# An antibody Fv against a Cytophagales RNA-binding protein

The surface this antibody Fv covers is a largely helical face of an RNA-binding protein from Cytophagales, where acidic and basic side chains lie among hydrophobic ones. Nothing here is measured: structures and outcomes alike are computed predictions.

Target sequence: MKKPSKSENSRRADIVSLKDSIQSLLKAYRLQGKLNEVTVVGSWEKVMGKAVALKTQEVYVSNGKLFVRLSSAPLKHELVMAKTRVMQLINDEVGEAVIKEVVFL

Starting binder: VH: EVQLVQSGAEVKKPGSSVKVSCKASGGIFRSYTFSWVRQAPGQGLEWMGGIGVVSGRTNYAQKFQGRVTITADESTSTAYMELSSLRSEDTAVYYCARGPGSNQFALSWGQGTLVTVSS VL: NFMLTQPHSVSESPGKTVTISCTRSSGSMIYTYVYWYQQRPGSAPTTVIYRDDERPSGVPDRFSGSIDSSSNSASLTISGLKTEDEADYYCQSSSLRIGIGVFGGGTKLTVL

Predicted complex (target, then binder):
Amino acid sequence: MKKPSKSENSRRADIVSLKDSIQSLLKAYRLQGKLNEVTVVGSWEKVMGKAVALKTQEVYVSNGKLFVRLSSAPLKHELVMAKTRVMQLINDEVGEAVIKEVVFL
Amino acid sequence: EVQLVQSGAEVKKPGSSVKVSCKASGGIFRSYTFSWVRQAPGQGLEWMGGIGVVSGRTNYAQKFQGRVTITADESTSTAYMELSSLRSEDTAVYYCARGPGSNQFALSWGQGTLVTVSS
Amino acid sequence: NFMLTQPHSVSESPGKTVTISCTRSSGSMIYTYVYWYQQRPGSAPTTVIYRDDERPSGVPDRFSGSIDSSSNSASLTISGLKTEDEADYYCQSSSLRIGIGVFGGGTKLTVL
Repeated sequence: MKKPSKSENSRRADIVSLKDSIQSLLKAYRLQGKLNEVTVVGSWEKVMGKAVALKTQEVYVSNGKLFVRLSSAPLKHELVMAKTRVMQLINDEVGEAVIKEVVFL
Repeated sequence: EVQLVQSGAEVKKPGSSVKVSCKASGGIFRSYTFSWVRQAPGQGLEWMGGIGVVSGRTNYAQKFQGRVTITADESTSTAYMELSSLRSEDTAVYYCARGPGSNQFALSWGQGTLVTVSS
Repeated sequence: NFMLTQPHSVSESPGKTVTISCTRSSGSMIYTYVYWYQQRPGSAPTTVIYRDDERPSGVPDRFSGSIDSSSNSASLTISGLKTEDEADYYCQSSSLRIGIGVFGGGTKLTVL
């Protein structure tokens, strides 16, 4: 009695292994995305400097957007005019294109 | 530690182009920004432009806009600067430099590449 | 867009302290970083201060950087001067809005 089931078992095992591999890859991608976001937040002072950091009340990432709340209206005005540059500086520091937009609150 | 090794000295005729390479070793190439700085004989440092490897975005000094092209090749960990329409006043030592987060500044410097433009 | 002005030369005796200034003509010095570079004759520059006041590995702690927002200037201070500190020193800053870099004209430090 020897399988037809050897061929069927091998094919079935291949399908399950592929699914497991796909799920592991998806989990790793989601974890990498979260790590990148934490790295972006942790990089804010390093990228923008101590003077900007002292006037920063809040910084966080949501859906590829970097949200920044500043306590200084003149600084906010200056950085709003440099949004694209800020995005470039953060992404280049992190080494991944994590941020696609910067929003000043 | 990041090391930057540049291509060798070049002698060029006016009107031609030069392409200088800068190979980086050590560190993670994607986390670098590269800048190019030149120094004419007896003169100070002059920023030419830079590139962010992740963004691919280049910034050039206005003086060189239209004549300089800066690129980076992640697969070879090499940055390039090409300067076209060379003139005698382009005779200088050309430095590549690497810095985090901004394509203007430097933490590490290449050894320099002398480009001589003569007729 | 803006200029960085440094003294053309400074000199001081071994063991003493020297300060090299770097004054920005327009836009605030505090909105972007200042870097300082040392260049000995015939050599490539090296970075002695990055991000206003931080030292790369291998740079002695007698080198320090500072920013004075009221005078819109940066300073490189070298204490305990040694003869090997004799070099050209350049400051650099940038325009945040358009992403260009600007060097100061350089300062020749002579150690007498």

Binder residues are marked VH (heavy chain) or VL (light chain), and unmarked residues belong to the target. Numbering runs sequentially along each chain, without an antibody scheme. Each design is compared with the baseline, the best design up to that point.

## The heavy-chain loops around Asp92 and Glu93

The first design swaps VH valine 54 to lysine in CDR-H2 and VH proline 100 to tyrosine in CDR-H3. The valine rests against Gly95, Glu96 and Ala97, while the proline grazes Glu93. The swaps render the binder less potent in the prediction. No reliable pose emerges, so contacts cannot explain the loss.

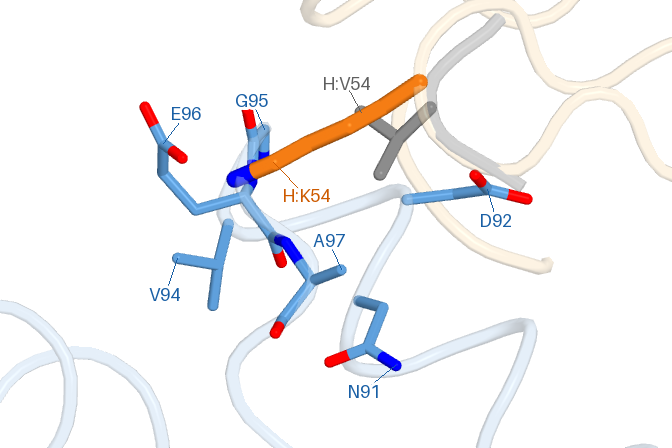
VH valine 54 to lysine, overlaid on the earlier pose near Gly95, Glu96 and Ala97, with the old side chain gray, the new one orange and target residues blue. The close-ups each come from a single predicted structure, whose polar contacts are dashed; the text goes by what most predictions agree on, which may be fewer bonds.

Next comes VH glycine 101 to arginine in CDR-H3, where the glycine only brushes Leu89 and Glu93. Predicted binding goes up, and this becomes the baseline. The arginine lies against Asp92 and Glu93, an acidic pair that plausibly suits its positive charge. The pose also shifts: VH Arg57 gains a salt bridge to Asp92 and VH Ser102 a hydrogen bond to Glu93, while VH Thr33 leaves Asp92 and VH Val54 leaves Glu96 and Ala97.

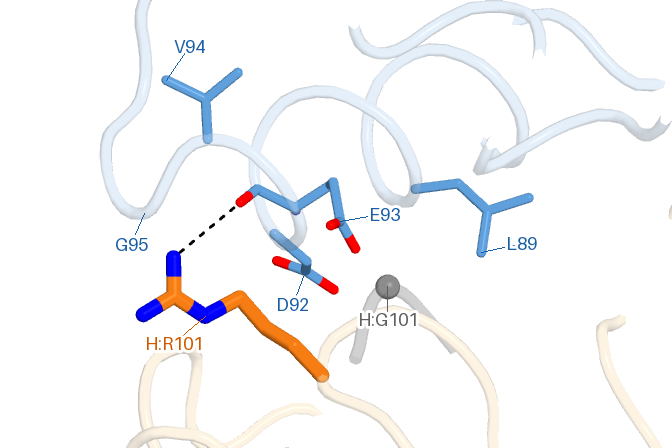
VH glycine 101 to arginine, beside Leu89, Asp92 and Glu93.

## CDR-H3 and the light-chain loops

This design pairs VH serine 102 to alanine with VL arginine 97 to proline in CDR-L3. The serine contacts Asp92 and hydrogen-bonds to Glu93; the arginine leans on Met81 and Ala82. Following the swaps, modelled binding is greatly reduced, and the binder's placement is uncertain. Alanine lacks the bonding hydroxyl and proline constrains the backbone, so either could be responsible.

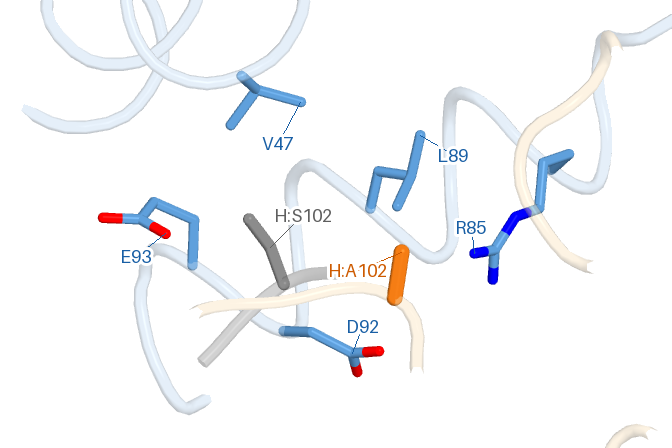
VH serine 102 to alanine, overlaid on the earlier pose near Asp92 and Glu93.

VL arginine 51 to lysine, in CDR-L2, comes with VL leucine 96 to isoleucine, in CDR-L3. The arginine grazes Lys46, and the leucine lightly touches Met48, Glu78, Leu79, Ala82 and Arg85. The resulting binder is predicted to grip far less firmly than the baseline. There is no dependable pose to show why such conservative swaps cost so much.

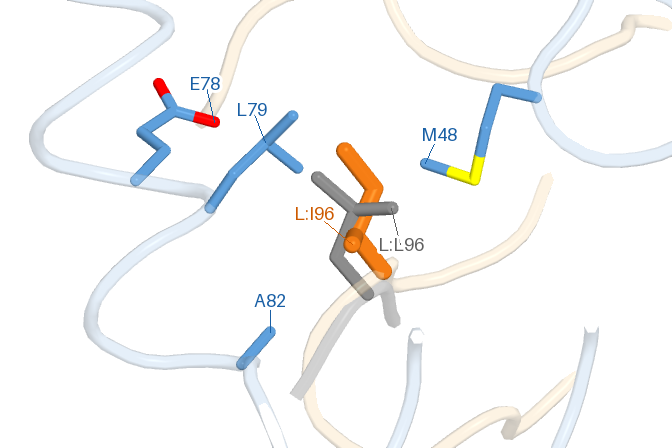
VL leucine 96 to isoleucine, among Met48, Glu78, Leu79 and Ala82.

VH serine 102 to alanine returns, now with VL glycine 101 to leucine in CDR-L3. The serine bonds to Glu93, whereas the glycine has no consistent target contact. Given these swaps, predicted binding drops sharply, and the pose is unresolved. Both designs with this alanine fare badly, which suggests the hydroxyl matters, though neither isolates it.

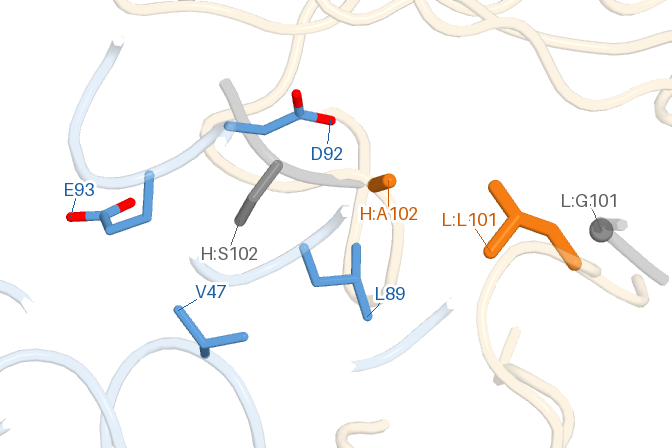
VH serine 102 to alanine and VL glycine 101 to leucine, with Leu89, Asp92 and Glu93.

In CDR-L1, the next design swaps VL isoleucine 30 to tyrosine and VL tyrosine 31 to arginine. The isoleucine sits on Ala51, and the original tyrosine covers Val52, Leu75 and Glu78. Judged against the baseline, the pair confers much diminished binding in the model. The new contacts are uncertain, but arginine may be a poor substitute for an aromatic ring on a partly hydrophobic patch.

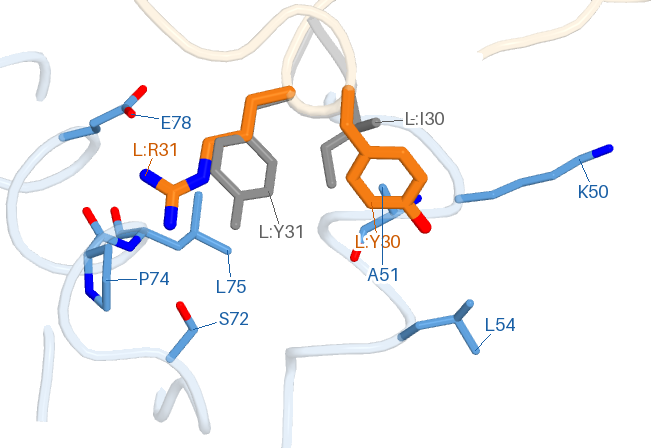
VL isoleucine 30 to tyrosine and VL tyrosine 31 to arginine, overlaid on the earlier pose near Ala51, Leu75 and Glu78.

## Around Val47, Leu89 and Asp92

VH glycine 52 to threonine, in CDR-H2, accompanies VH asparagine 103 to histidine, in CDR-H3. Neither old residue keeps a steady hold on the target. The swaps render the binder far more potent in the prediction, and both enter the baseline.

The threonine meets Asp92, while the histidine rests on Leu89 and hydrogen-bonds to the backbone of Val47. Asp92 also gains packing from VH Val54, a hydrogen bond from VH Ser55 and another, to its backbone, from VH Arg101. Closer complementarity probably explains the gain, though the credit cannot be divided between the swaps.

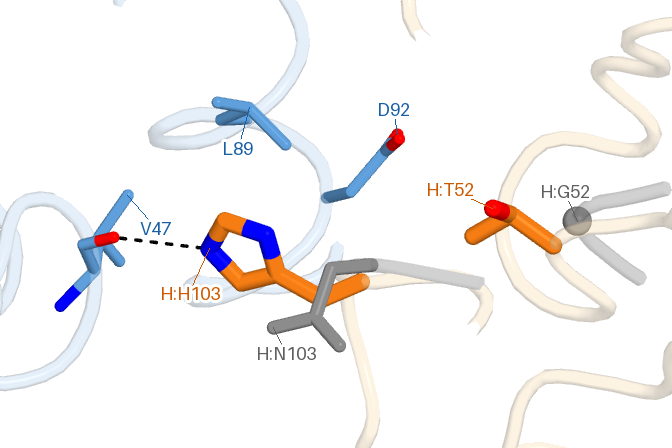
VH glycine 52 to threonine and VH asparagine 103 to histidine, with Val47, Leu89 and Asp92.

The following design swaps VH threonine 52 to lysine and, in CDR-L2, VL aspartate 53 to tyrosine. The threonine touches Asp92, and the aspartate forms a salt bridge with Lys50. Computed binding is far down, with no trustworthy pose. Lysine may be too long for the threonine's space, and tyrosine cannot preserve the charge pair.

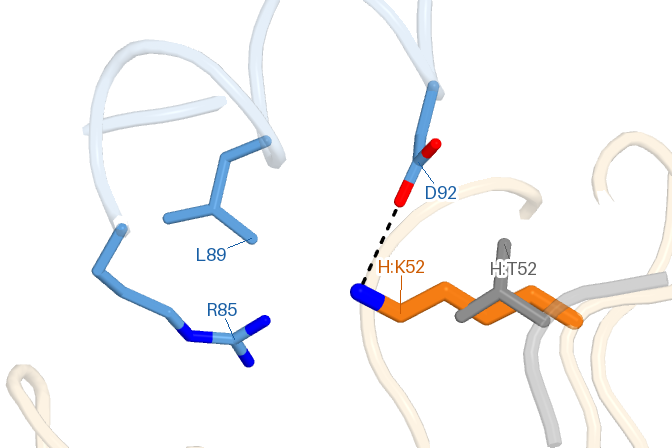
VH threonine 52 to lysine, near Arg85, Leu89 and Asp92.

## CDR-H2 and CDR-L3 along the Glu78 to Asp92 stretch

Here VH valine 54 to glycine joins VL leucine 96 to asparagine. The valine now contacts Asp92 and Gly95, and the leucine sits against Leu79 and Ala82. This yields a binder expected to grip much less firmly. The glycine makes no lasting contact, and the asparagine hydrogen-bonds to Glu78. That bond apparently cannot repay the lost packing.

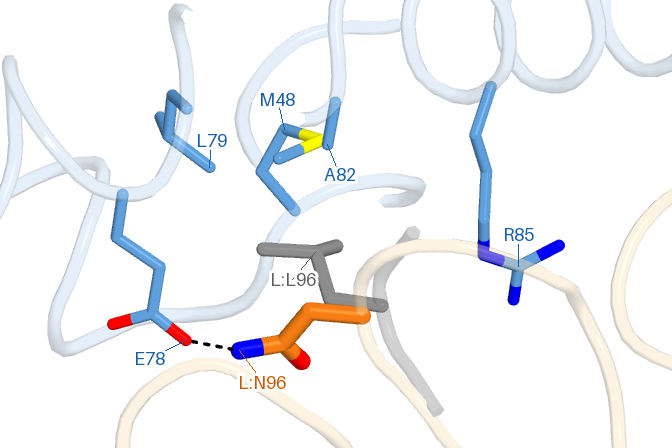
VL leucine 96 to asparagine, near Glu78, Leu79 and Ala82.

Another design combines VH asparagine 59 to tyrosine, in CDR-H2, with VL leucine 96 to glutamate. The asparagine skims Arg85, while the leucine covers Leu79 and Ala82. With these swaps, modelled binding drops steeply. The tyrosine hydrogen-bonds to Arg85, but the glutamate lies close to Glu78, and VL Tyr31 loses its contact with Val52 and a hydrogen bond to Lys55. Repulsion between the acids is a likely contributor.

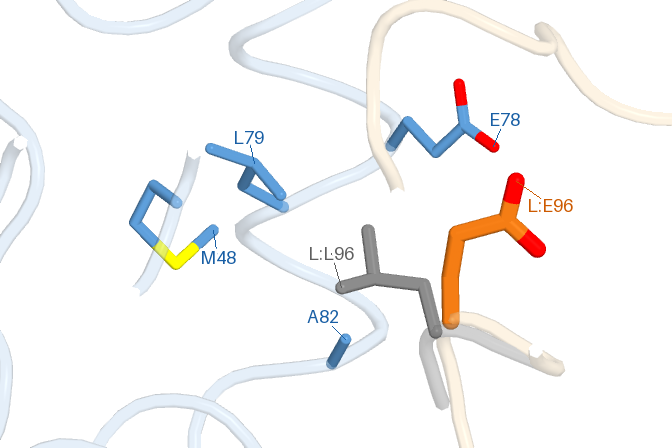
VL leucine 96 to glutamate, near Glu78, Leu79 and Ala82.

VL leucine 96 to asparagine is then made alone, replacing the side chain that rests on Leu79 and Ala82. Against the baseline, it confers greatly diminished predicted binding. The asparagine only brushes those residues and Arg85, and VL Tyr31 loses its bond to Lys55. This swap suffices for a large loss, probably because a small polar amide cannot reproduce leucine's hydrophobic fit.

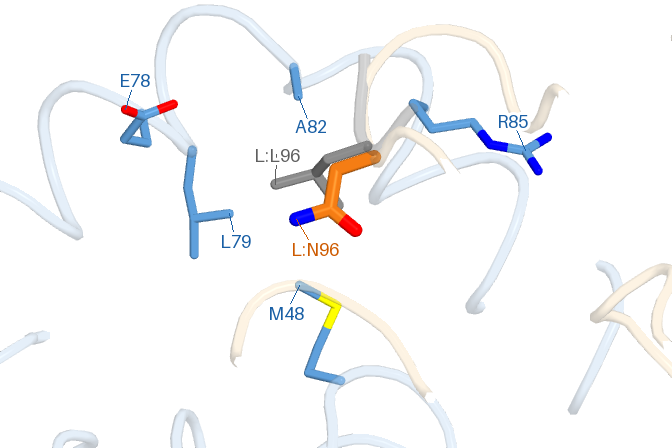
VL leucine 96 to asparagine, with Leu79, Ala82 and Arg85.

Next are VH arginine 57 to threonine, in CDR-H2, and VL arginine 97 to serine. The VH arginine lies on Gln88 and pairs with Asp92; the VL arginine lies on Met81 and Ala82. The swaps are predicted to render the binder far less potent. The threonine just reaches Gln88, and the serine merely grazes Ala82 and Arg85, suggesting that the shorter side chains leave surface uncovered.

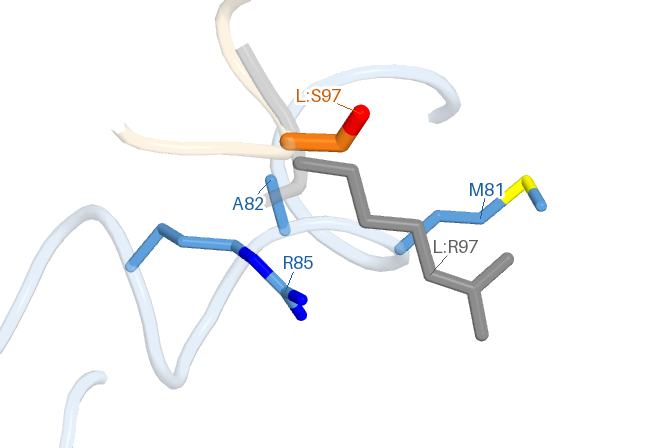
VL arginine 97 to serine, beside Met81, Ala82 and Arg85.

## CDR-L1 near Ala51 and Glu78

VL serine 28 to alanine changes a CDR-L1 residue in faint contact with Glu78. Predicted binding is about flat, and the baseline keeps serine. Alanine touches Glu78 just as lightly, so the hydroxyl seems to contribute little in this setting.

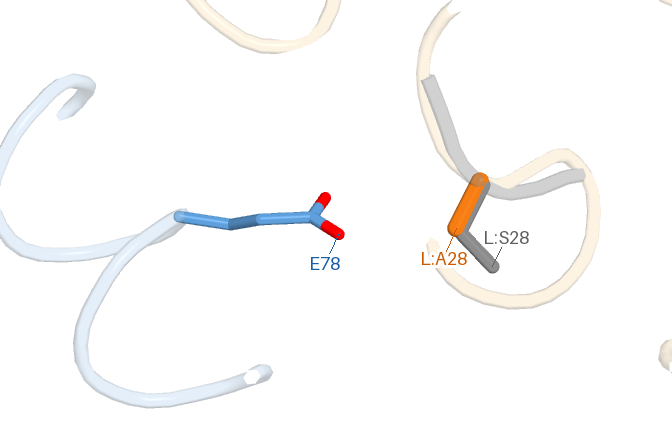
VL serine 28 to alanine, beside Glu78.

VL isoleucine 30 to glutamate is paired with VL isoleucine 98 to threonine, in CDR-L3. The former isoleucine rests on Ala51, and the latter skims Arg85. Following the swaps, computed binding is enhanced, and both are carried forward.

The glutamate keeps the Ala51 contact and adds a salt bridge to Lys55, while the threonine stays peripheral. VL Ser28 gains a hydrogen bond to Glu78, and VH Ser102 loses its packing against Glu93. The salt bridge is a plausible cause, although no design tests it alone.

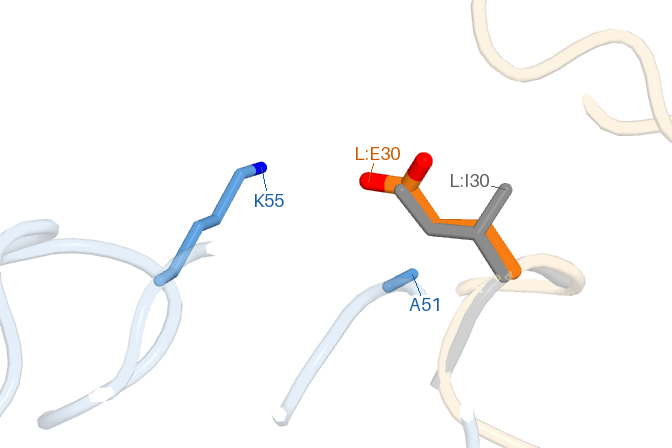
VL isoleucine 30 to glutamate, with Ala51 and Lys55.

## The heavy-chain arginines

VH arginine 57 to threonine now appears alone, replacing the partner of Gln88 and Asp92. Predicted binding stays roughly level, and the baseline keeps arginine. The threonine hydrogen-bonds to Gln88, perhaps offsetting the lost salt bridge. This points to VL arginine 97 to serine as the costly half of the earlier pair, though the baseline has since changed.

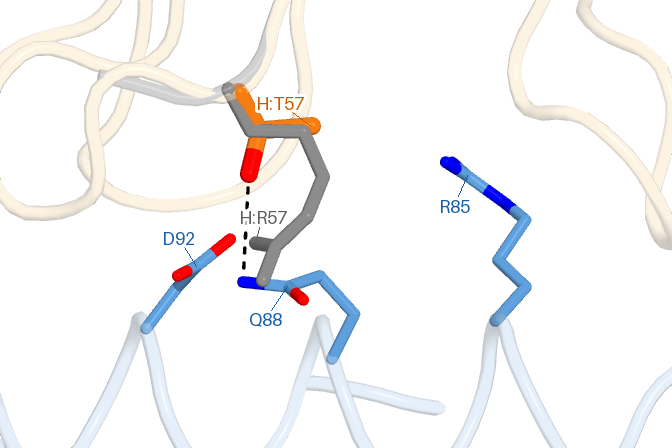
VH arginine 57 to threonine, near Arg85, Gln88 and Asp92.

The next design swaps VH threonine 52 to tyrosine and VH arginine 101 to tyrosine. The threonine contacts Asp92; the arginine lies along Glu93 and hydrogen-bonds to the backbone of both acids. Judged against the baseline, the swaps confer much weaker predicted binding. No pose is reliable, but the rings may crowd the site, and a positive charge facing the acids is gone.

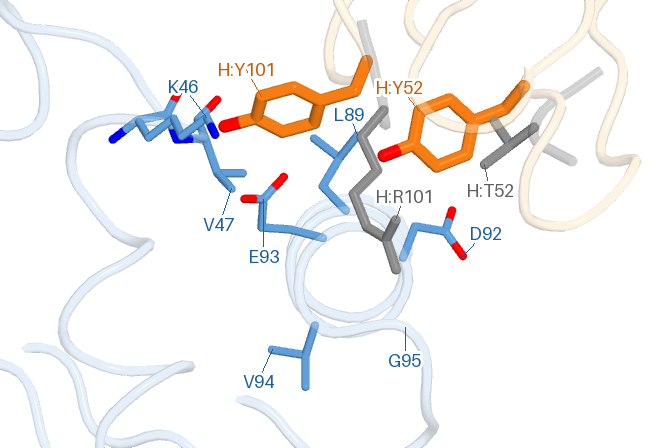
VH threonine 52 to tyrosine and VH arginine 101 to tyrosine, around Leu89, Asp92 and Glu93.

## CDR-L3 against Glu78 to Ala82

VL leucine 96 to aspartate comes with VL arginine 97 to asparagine. The leucine now contacts Glu78 and Leu79, and the arginine Met81 and Ala82. The swaps render the binder less potent in the model. The aspartate brings its negative charge near Glu78, and the asparagine holds Ala82 but not Met81. Both repulsion and reduced packing may contribute.

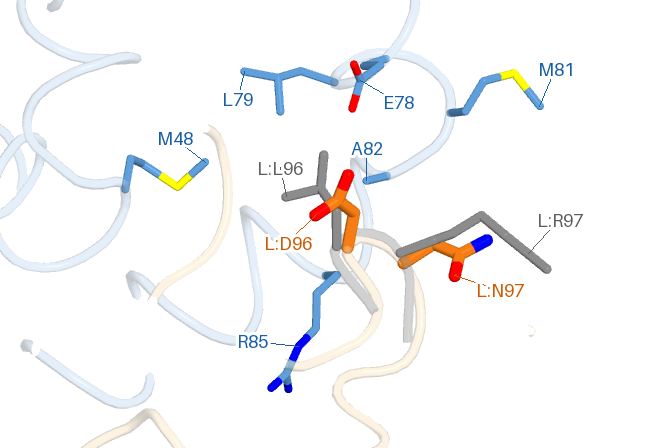
VL leucine 96 to aspartate and VL arginine 97 to asparagine, with Glu78, Leu79, Met81 and Ala82.

Starting from those same leucine and arginine contacts, another design swaps VL leucine 96 to glutamate and VL arginine 97 to leucine. Predicted binding is down relative to the baseline. The new leucine preserves contact with Met81 and Ala82, so the glutamate, again close to Glu78, is the likelier cause.

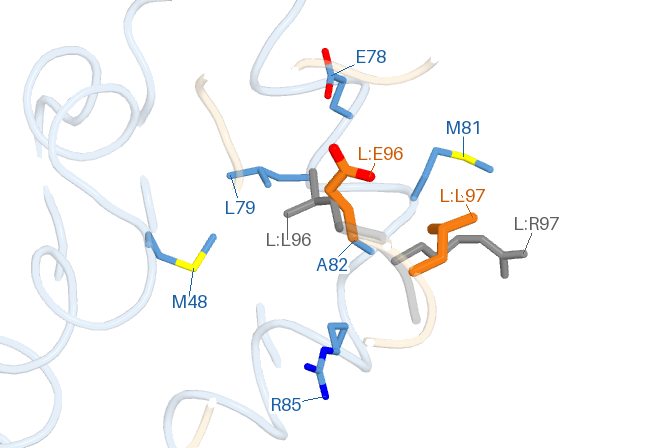
VL leucine 96 to glutamate and VL arginine 97 to leucine, with Glu78, Leu79, Met81 and Ala82.

## The whole interface

The best design carries VH glycine 52 to threonine, VH glycine 101 to arginine, VH asparagine 103 to histidine, VL isoleucine 30 to glutamate and VL isoleucine 98 to threonine. Its interface is confidently modelled, and it is predicted to bind far better than the start.

Its sequence: VH: EVQLVQSGAEVKKPGSSVKVSCKASGGIFRSYTFSWVRQAPGQGLEWMGGITVVSGRTNYAQKFQGRVTITADESTSTAYMELSSLRSEDTAVYYCARGPRSHQFALSWGQGTLVTVSS VL: NFMLTQPHSVSESPGKTVTISCTRSSGSMEYTYVYWYQQRPGSAPTTVIYRDDERPSGVPDRFSGSIDSSSNSASLTISGLKTEDEADYYCQSSSLRTGIGVFGGGTKLTVL

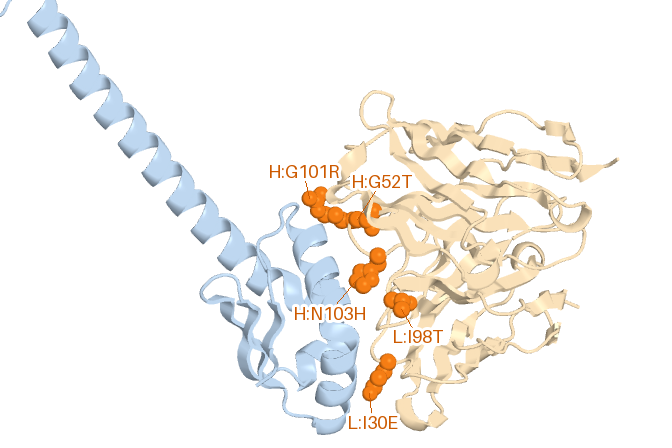
The final complex, with the target pale blue, the binder pale orange and side chains that differ from the start as orange spheres.

On the heavy chain, the predictions favor surrounding Asp92 and Glu93 with a long cationic side chain, VH Arg101, and compact hydroxyl-bearing ones, VH Thr52, VH Ser55 and VH Ser102. Nearby, VH Val54 supplies packing, and the polar ring of VH His103 reaches Leu89 and the Val47 backbone. The salt bridge from VH Arg57 appears replaceable.

On the light chain, they favor hydrophobic VL Leu96 against Leu79, aromatic VL Tyr31 over Val52 and Leu75, and long VL Arg97 across Met81 and Ala82. Acids appear to suit positions facing lysines, as VL Glu30 faces Lys55 and VL Asp53 faces Lys50.

They disfavor polar or acidic replacements for VL Leu96, bulky ones for VH Thr52, and removal of the VH Ser102 hydroxyl. Most of these preferences rest on paired swaps; those for VH Arg101 and VL Leu96 have the firmest support, because single swaps isolate them.